# Nanobody variants against holo-[acyl-carrier-protein] synthase

The target was holo-[acyl-carrier-protein] synthase from Bacteria candidate phyla.

Target sequence: MSIIGVGIDLVDVRRIKDAVRKRKNFLERIYTQEEIKTNPRGEFRFHELAGRFAVKEAFFKAIKSGWRRGVTFSDVIVLNEPSGAPYIKLTGKAKEIAESLGVGNVFVSISHTDDLATGLVIITK

Starting nanobody, numbered sequentially rather than by an antibody scheme: EVQLVESGGGLVQPGGSLTLSCAASGSTSNIVLLAWYRQAPGKKRELVAGILVNGITIYMDSVKGRFTISRDNAKNSVYLQMNSLRAEDTAVYYCAAVRLVKNIQFYWGQGTLVTVSS

In silico complex, binder last:
């Protein structure tokens, strides 16, 4: 297996909750509509939002962060398969950077508690 | 398959120190992360510290400056030096190894109890 990069990030779920509540544009700047889900009562799933944020950050760390010009967080789309397994879909500038690095596979792991989310990203040829 | 054996847990007073050790054996060639997690009573298991295959380390905020993760590649071992221990550090500590073969696979040790009590 030819690993191009590995990134990991930890995100305080309360920070995400506060940002969503205090900053009107936070959600739309960071997430796509596909990534924003609510429970049946219309409440945001802050643990999921934090996990997705952690994966976006982990991805940027895995590509060695020097590629941030023109890249937005919404270019790194973090979704789940029906099984619940997380995966990344790349668009825009993030996709271009991944192609230039020769990325063949992106592996993702997310875990979270009430307070903390962890994102792990492994990028391979 | 990866086997993980932790040691070093015990009872310690607030402000004290412990070193946790974890030896990895078996199929260790594709390990990309060695980490310590902890689980306090009534809480979910959370990442405390990790060390990536490229040497980069990560720590949860509440342990930064107090805990140090390190590894010995020749012994396939990972260590957690815990200083300035606090009551809230009381938990079962788990060694974890993350392998990438076909997919990401997590392997866990059995855990070692750390109790911080005056």
């Amino acid at each position: 297996m030819s690993i191009i990069g590995v990134g990991i990030d930890l995100v305080d779920v309360r920070r995400i909750k506060d940002a969503v509540r205090k900053r009107k544009n936070f959600l739309e700047r960071i997430y796509t509509q596909e990534e924003i889900k609510t429970n049946p009562r219309g409440e945001f799933r802050f643990h999921e939002l934090a996990g997705r944020f952690a994966v976006k950050e982990a991805f940027f760390k895995a590509i060695k962060s020097g590629w941030r010009r023109g890249v937005t967080f919404s270019d790194v789309i973090v979704l789940n398969e029906p099984s619940g397994a997380p995966y990344i879909k790349l668009t825009g500038k993030a996709k271009e950077i991944a192609e230039s690095l020769g990325v063949g596979n992106v592996f993702v792991s997310i875990s979270h508690t009430d307070d903390l989310a962890t994102g792990l990203v492994i990028i391979t040829k | 398959e990866v086997q993980l054996v932790e040691s070093g847990g015990g009872l310690v007073q607030p402000g004290g120190s412990l070193t946790l050790s974890c030896a990895a054996s078996g199929s260790t060639s594709n390990i990309v992360l060695l980490a310590w997690y902890r689980q306090a009573p009534g809480k979910k298991r959370e990442l405390v510290a990790g060390i990536l295959v490229n040497g980069i380390t990560i720590y949860m905020d509440s342990v930064k400056g107090r805990f140090t993760i390190s590894r010995d590649n020749a012994k396939n071992s990972v260590y957690l030096q815990m200083n300035s221990l606090r009551a809230e550090d009381t938990a079962v500590y788990y060694c974890a190894a993350v392998r990438l073969v076909k997919n990401i696979q997590f392997y866990w040790g059995q855990g070692t109890l750390v109790t911080v009590s005056s």

All structures and binding changes described here were predicted by computation, and none was measured.

## CDR2 and the target's N-terminal strand

The first variant carried L52Y in the nanobody's CDR2, where the leucine lay against target strand residues V6 and I8. The mutation was predicted to strongly disfavor complex formation, and the starting design remained the parent sequence. The tyrosine variant could not be placed reliably on the target. Probably a site suited to leucine had no room for a long, rigid ring with a polar tip.

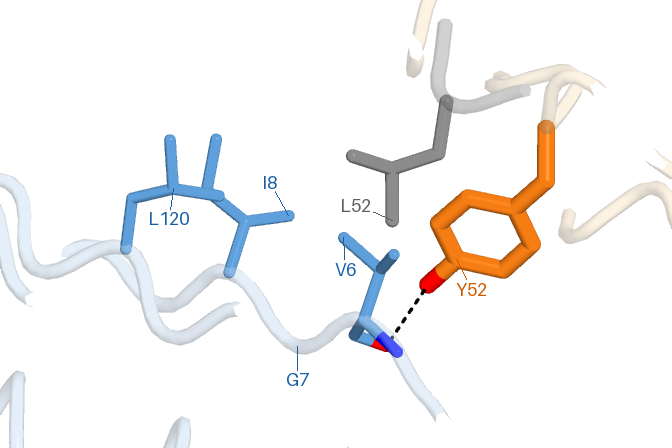
Nanobody mutation L52Y beside target V6, G7, I8 and L120, with the old side chain in gray, the new one in orange and target residues in blue. In every panel, a dashed line is a polar contact in that particular model; only those that persist from model to model count as bonds in the text.

I58V shortened a CDR2 isoleucine that touched target I8, D9 and L10. In the predictions this was an improvement, and the variant became the parent sequence. Valine kept the contacts with target I8 and L10 and gave up D9. The extra carbon of isoleucine may have been awkward near the aspartate, while valine still covered the hydrophobic residues.

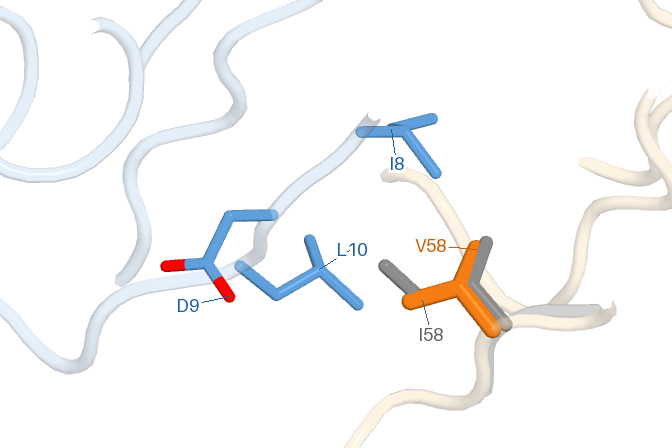
Nanobody mutation I58V with target I8, D9 and L10.

## CDR3 and the sheet around target F107

In CDR3, I104L changed the branching of a side chain that rested on target F107, V108 and I122. For predicted binding, the mutation was harmful, and it was not kept. Leucine held only target F107, although nanobody N54 picked up target V6 elsewhere. In this parent sequence, the new shape seemed to cover less of the sheet.

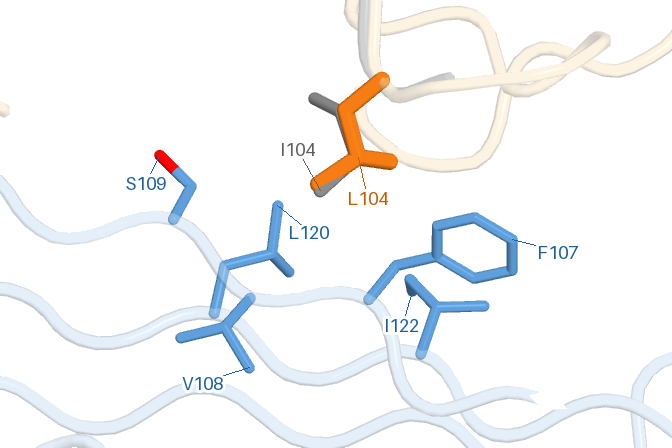
Nanobody mutation I104L with target F107, V108, S109, L120 and I122.

F106L removed a CDR3 aromatic ring that sat against target S109. It likely disfavored complex formation, and by a wide margin. No dependable model of the complex emerged, so I can only infer that the flat ring covered the strand, or braced CDR3, in a way leucine could not.

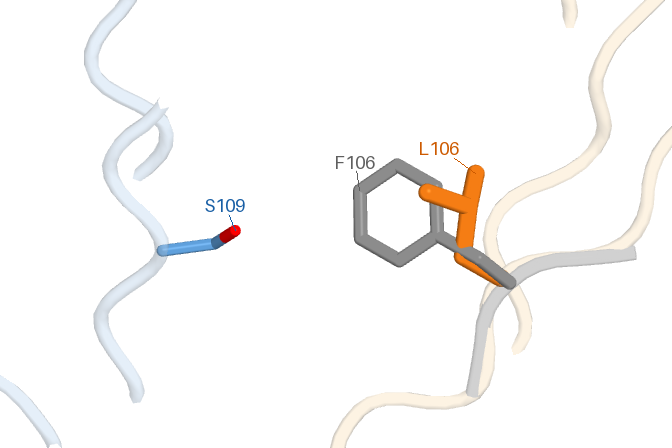
Nanobody mutation F106L with target S109.

V98W replaced a CDR3 valine that only grazed target L120. The computed result was a large setback. With tryptophan there, the nanobody had no well-defined position on the target. Valine's light contact need not have meant spare room, and the indole may have collided with the target or displaced the loop.

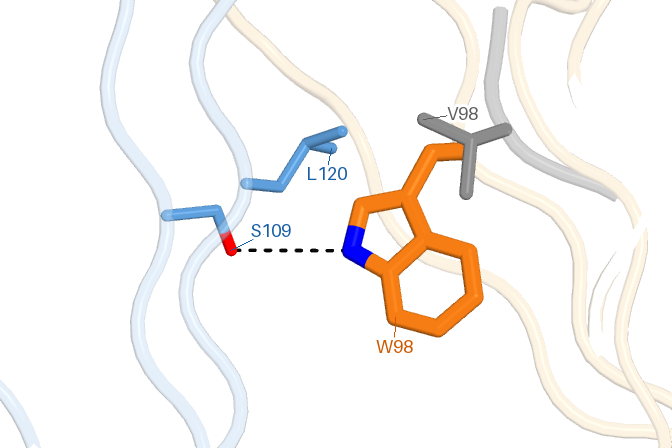
Nanobody mutation V98W with target S109 and L120.

## The rim of the interface

Y59K put a positive charge in CDR2, in place of a tyrosine that brushed target L10. For modelled binding it was inconsequential, and the parent sequence stayed as it was. Lysine made the same glancing contact, while nanobody L52 lost its contact with target G7. The ring itself appeared dispensable.

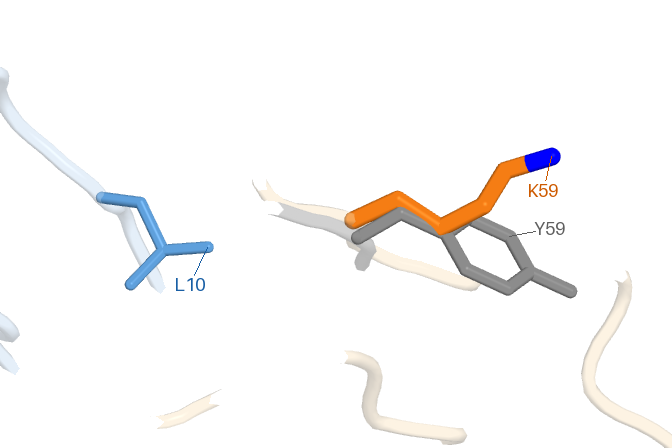
Nanobody mutation Y59K with target L10.

N103M exchanged a polar CDR3 residue at the edge of target F107 for a hydrophobic one. This likely left complex formation about where it was, and asparagine was retained. Methionine also just skimmed target F107, so presumably little of its nonpolar surface was buried.

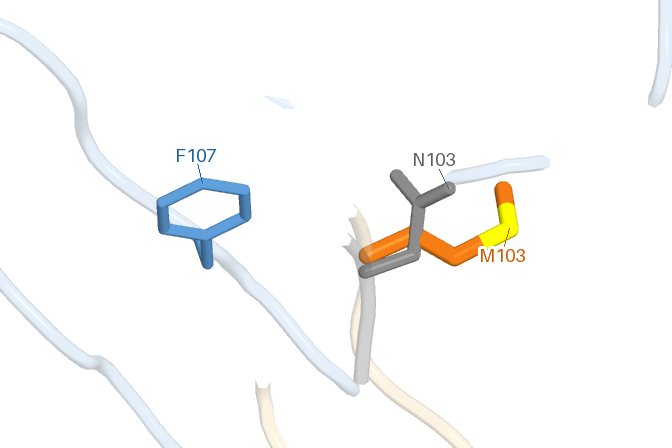
Nanobody mutation N103M with target F107.

Y59V placed a short, branched side chain at the CDR2 position where tyrosine lightly met target L10. The prediction was a setback. Valine made no lasting contact with the target. Since lysine had been tolerated, the position may have needed reach more than aromatic character.

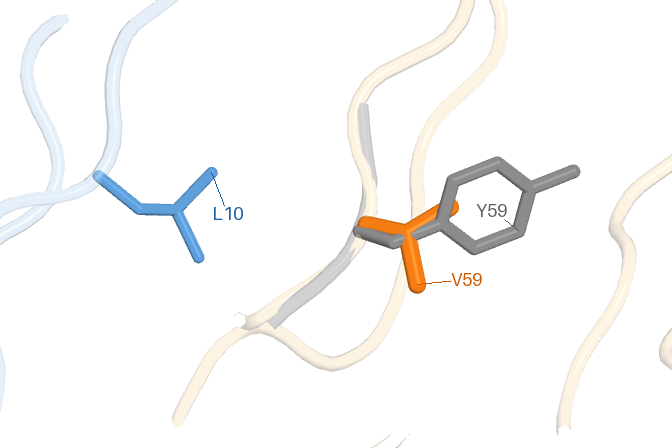
Nanobody mutation Y59V with target L10.

V101W enlarged a CDR3 valine in marginal contact with target M1. For predicted binding it made little difference, and it was not carried forward. Tryptophan found no consistent partner on the target and probably pointed into solvent, where its bulk cost little.

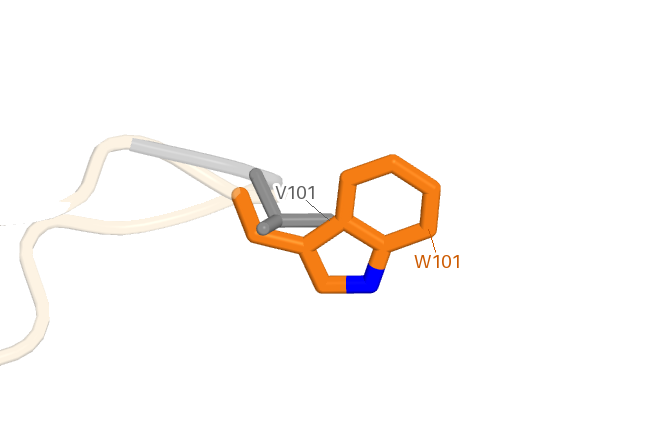
Nanobody mutation V101W, with no target residue near enough to be drawn.

I56D introduced a negative charge at a CDR2 isoleucine that had no persistent contact with the target. It likely favored complex formation, and it joined I58V in the parent sequence. Aspartate made no stable contact either, but nanobody V53 and N54 both settled onto target V6. The benefit may therefore have come indirectly, through the seating of CDR2. Attraction to the nearby target K64 was also possible, though no salt bridge was established.

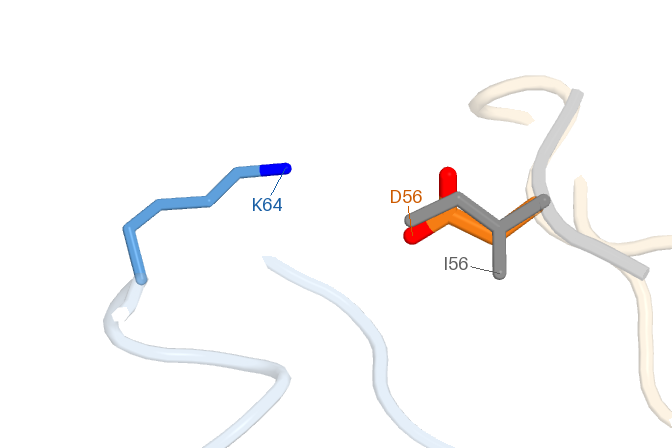
Nanobody mutation I56D with target K64.

V101F put a phenyl ring on the CDR3 position where valine just reached target M1. The computed outcome was neutral, and valine stayed. Like tryptophan, phenylalanine did not engage the target steadily, which again suggested an exposed position.

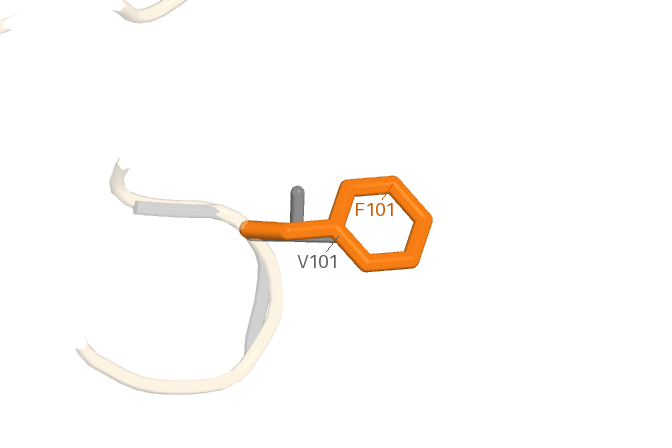
Nanobody mutation V101F, with no target residue close enough to show.

## The hydrophobic face of the target strands

L33W enlarged a CDR1 leucine that pressed on target I8. For predicted binding it was very harmful. No trustworthy arrangement of the two proteins was obtained. The leucine probably filled a confined space, where an indole would hold the surfaces apart.

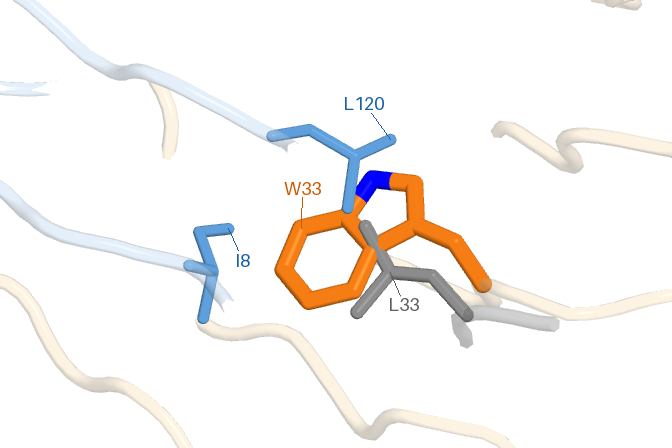
Nanobody mutation L33W with target I8 and L120.

V58F substituted an aromatic ring for the CDR2 valine lying across target I8 and L10. It was predicted to disfavor complex formation severely. Phenylalanine still touched both residues, but nanobody L33, L52 and V53 lost their contacts with target I8, G7 and V6, respectively. The ring seemed to prop its neighbors off the strand. Valine's earlier advantage over isoleucine was also consistent with a tight site.

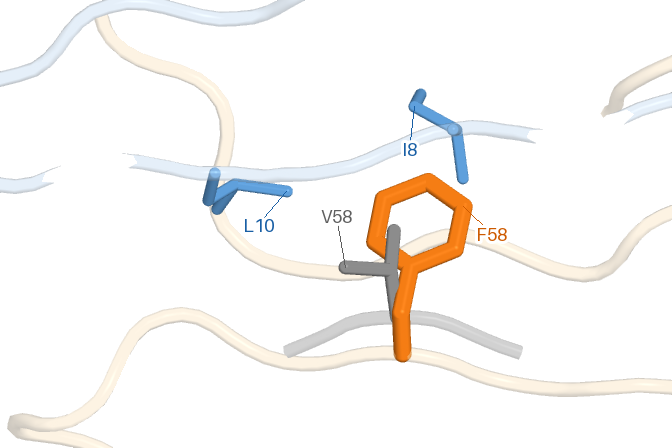
Nanobody mutation V58F with target I8 and L10.

L100T put a smaller, polar residue in place of the CDR3 leucine nestled among target M1, F107 and I122. In the predictions this was a major setback. Threonine kept target M1 and I122 but lost F107. In CDR2, L52 came away from target G7, and V53 and N54 from target V6. New contacts of nanobody L47 with target I8, and nanobody V98 with target L120, did not compensate. Leucine probably anchored CDR3, and without it the whole nanobody may have shifted.

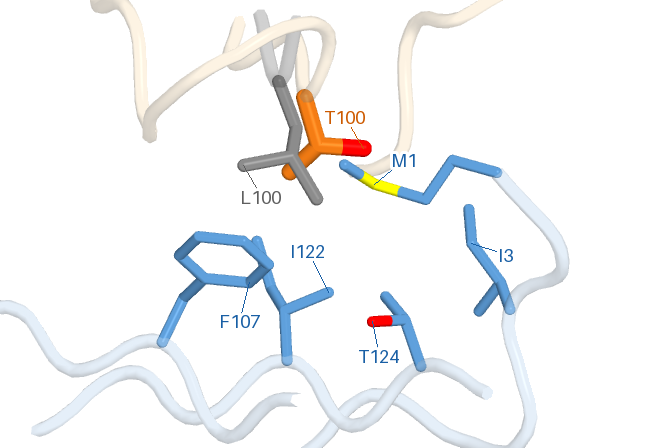
Nanobody mutation L100T with target M1, I3, F107, I122 and T124.

I104L was then made in the parent sequence carrying D56, where the CDR3 isoleucine still touched target F107, V108 and I122. For predicted binding it was beneficial, and it was kept. Leucine again lost target I122, but this time held V108 as well as F107. The same mutation had been unfavorable earlier, and the two parent sequences differed only by I56D. A reseated CDR2 may have let leucine lie better on the sheet, although the contacts alone did not explain why it surpassed isoleucine.

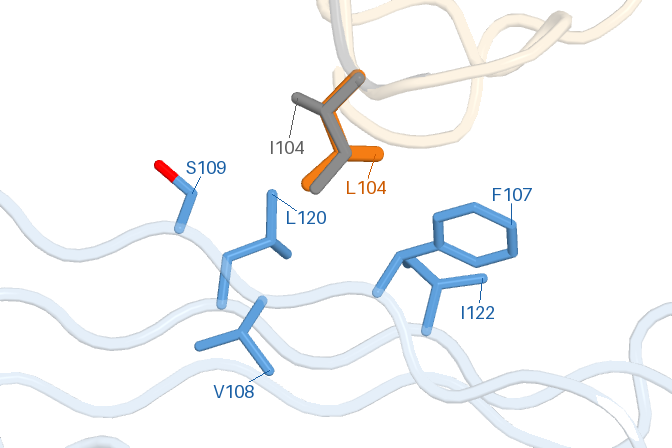
Nanobody mutation I104L with target F107, V108, S109, L120 and I122 around it.

## The interface as a whole

The best design combined I56D, I58V and I104L. It ranked far above the start in predicted binding, and its interface was modelled with confidence.

Final nanobody: EVQLVESGGGLVQPGGSLTLSCAASGSTSNIVLLAWYRQAPGKKRELVAGILVNGDTVYMDSVKGRFTISRDNAKNSVYLQMNSLRAEDTAVYYCAAVRLVKNLQFYWGQGTLVTVSS

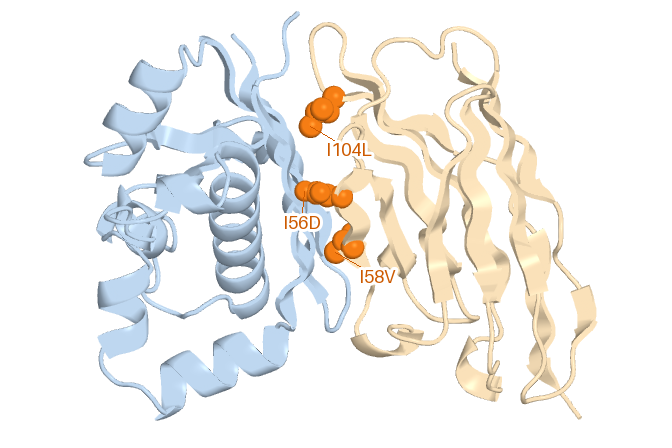
The final complex, with the target in pale blue, the nanobody in pale orange and the side chains changed by I56D, I58V and I104L as orange spheres.

The predictions favored a binder that covered the target's hydrophobic strands with closely fitting, mostly aliphatic side chains. Along target V6 to L10, the contacts came from nanobody L33, framework L47, and L52, V53, N54 and V58 of CDR2. Leucine suited positions 33 and 52, and valine was the best of the residues tried at 58. Aspartate was preferred to isoleucine at 56, just outside the contact surface.

On the neighboring patch, nanobody V32 met target I122, and L100 spanned target M1, F107 and I122. Nanobody L104 covered target F107 and V108, and F106 lay on target S109. The models favored leucine's hydrophobic reach at 100 and an aromatic ring at 106. At 104 they preferred leucine only when D56 was present.

The changes to avoid, by these predictions, were aromatic bulk at nanobody positions 33, 52, 58 and 98, a small polar residue at 100, and loss of the ring at 106. Position 59 accepted a long side chain, tyrosine or lysine, but fared worse with valine. Extra hydrophobic surface at 101 or 103 brought no predicted gain.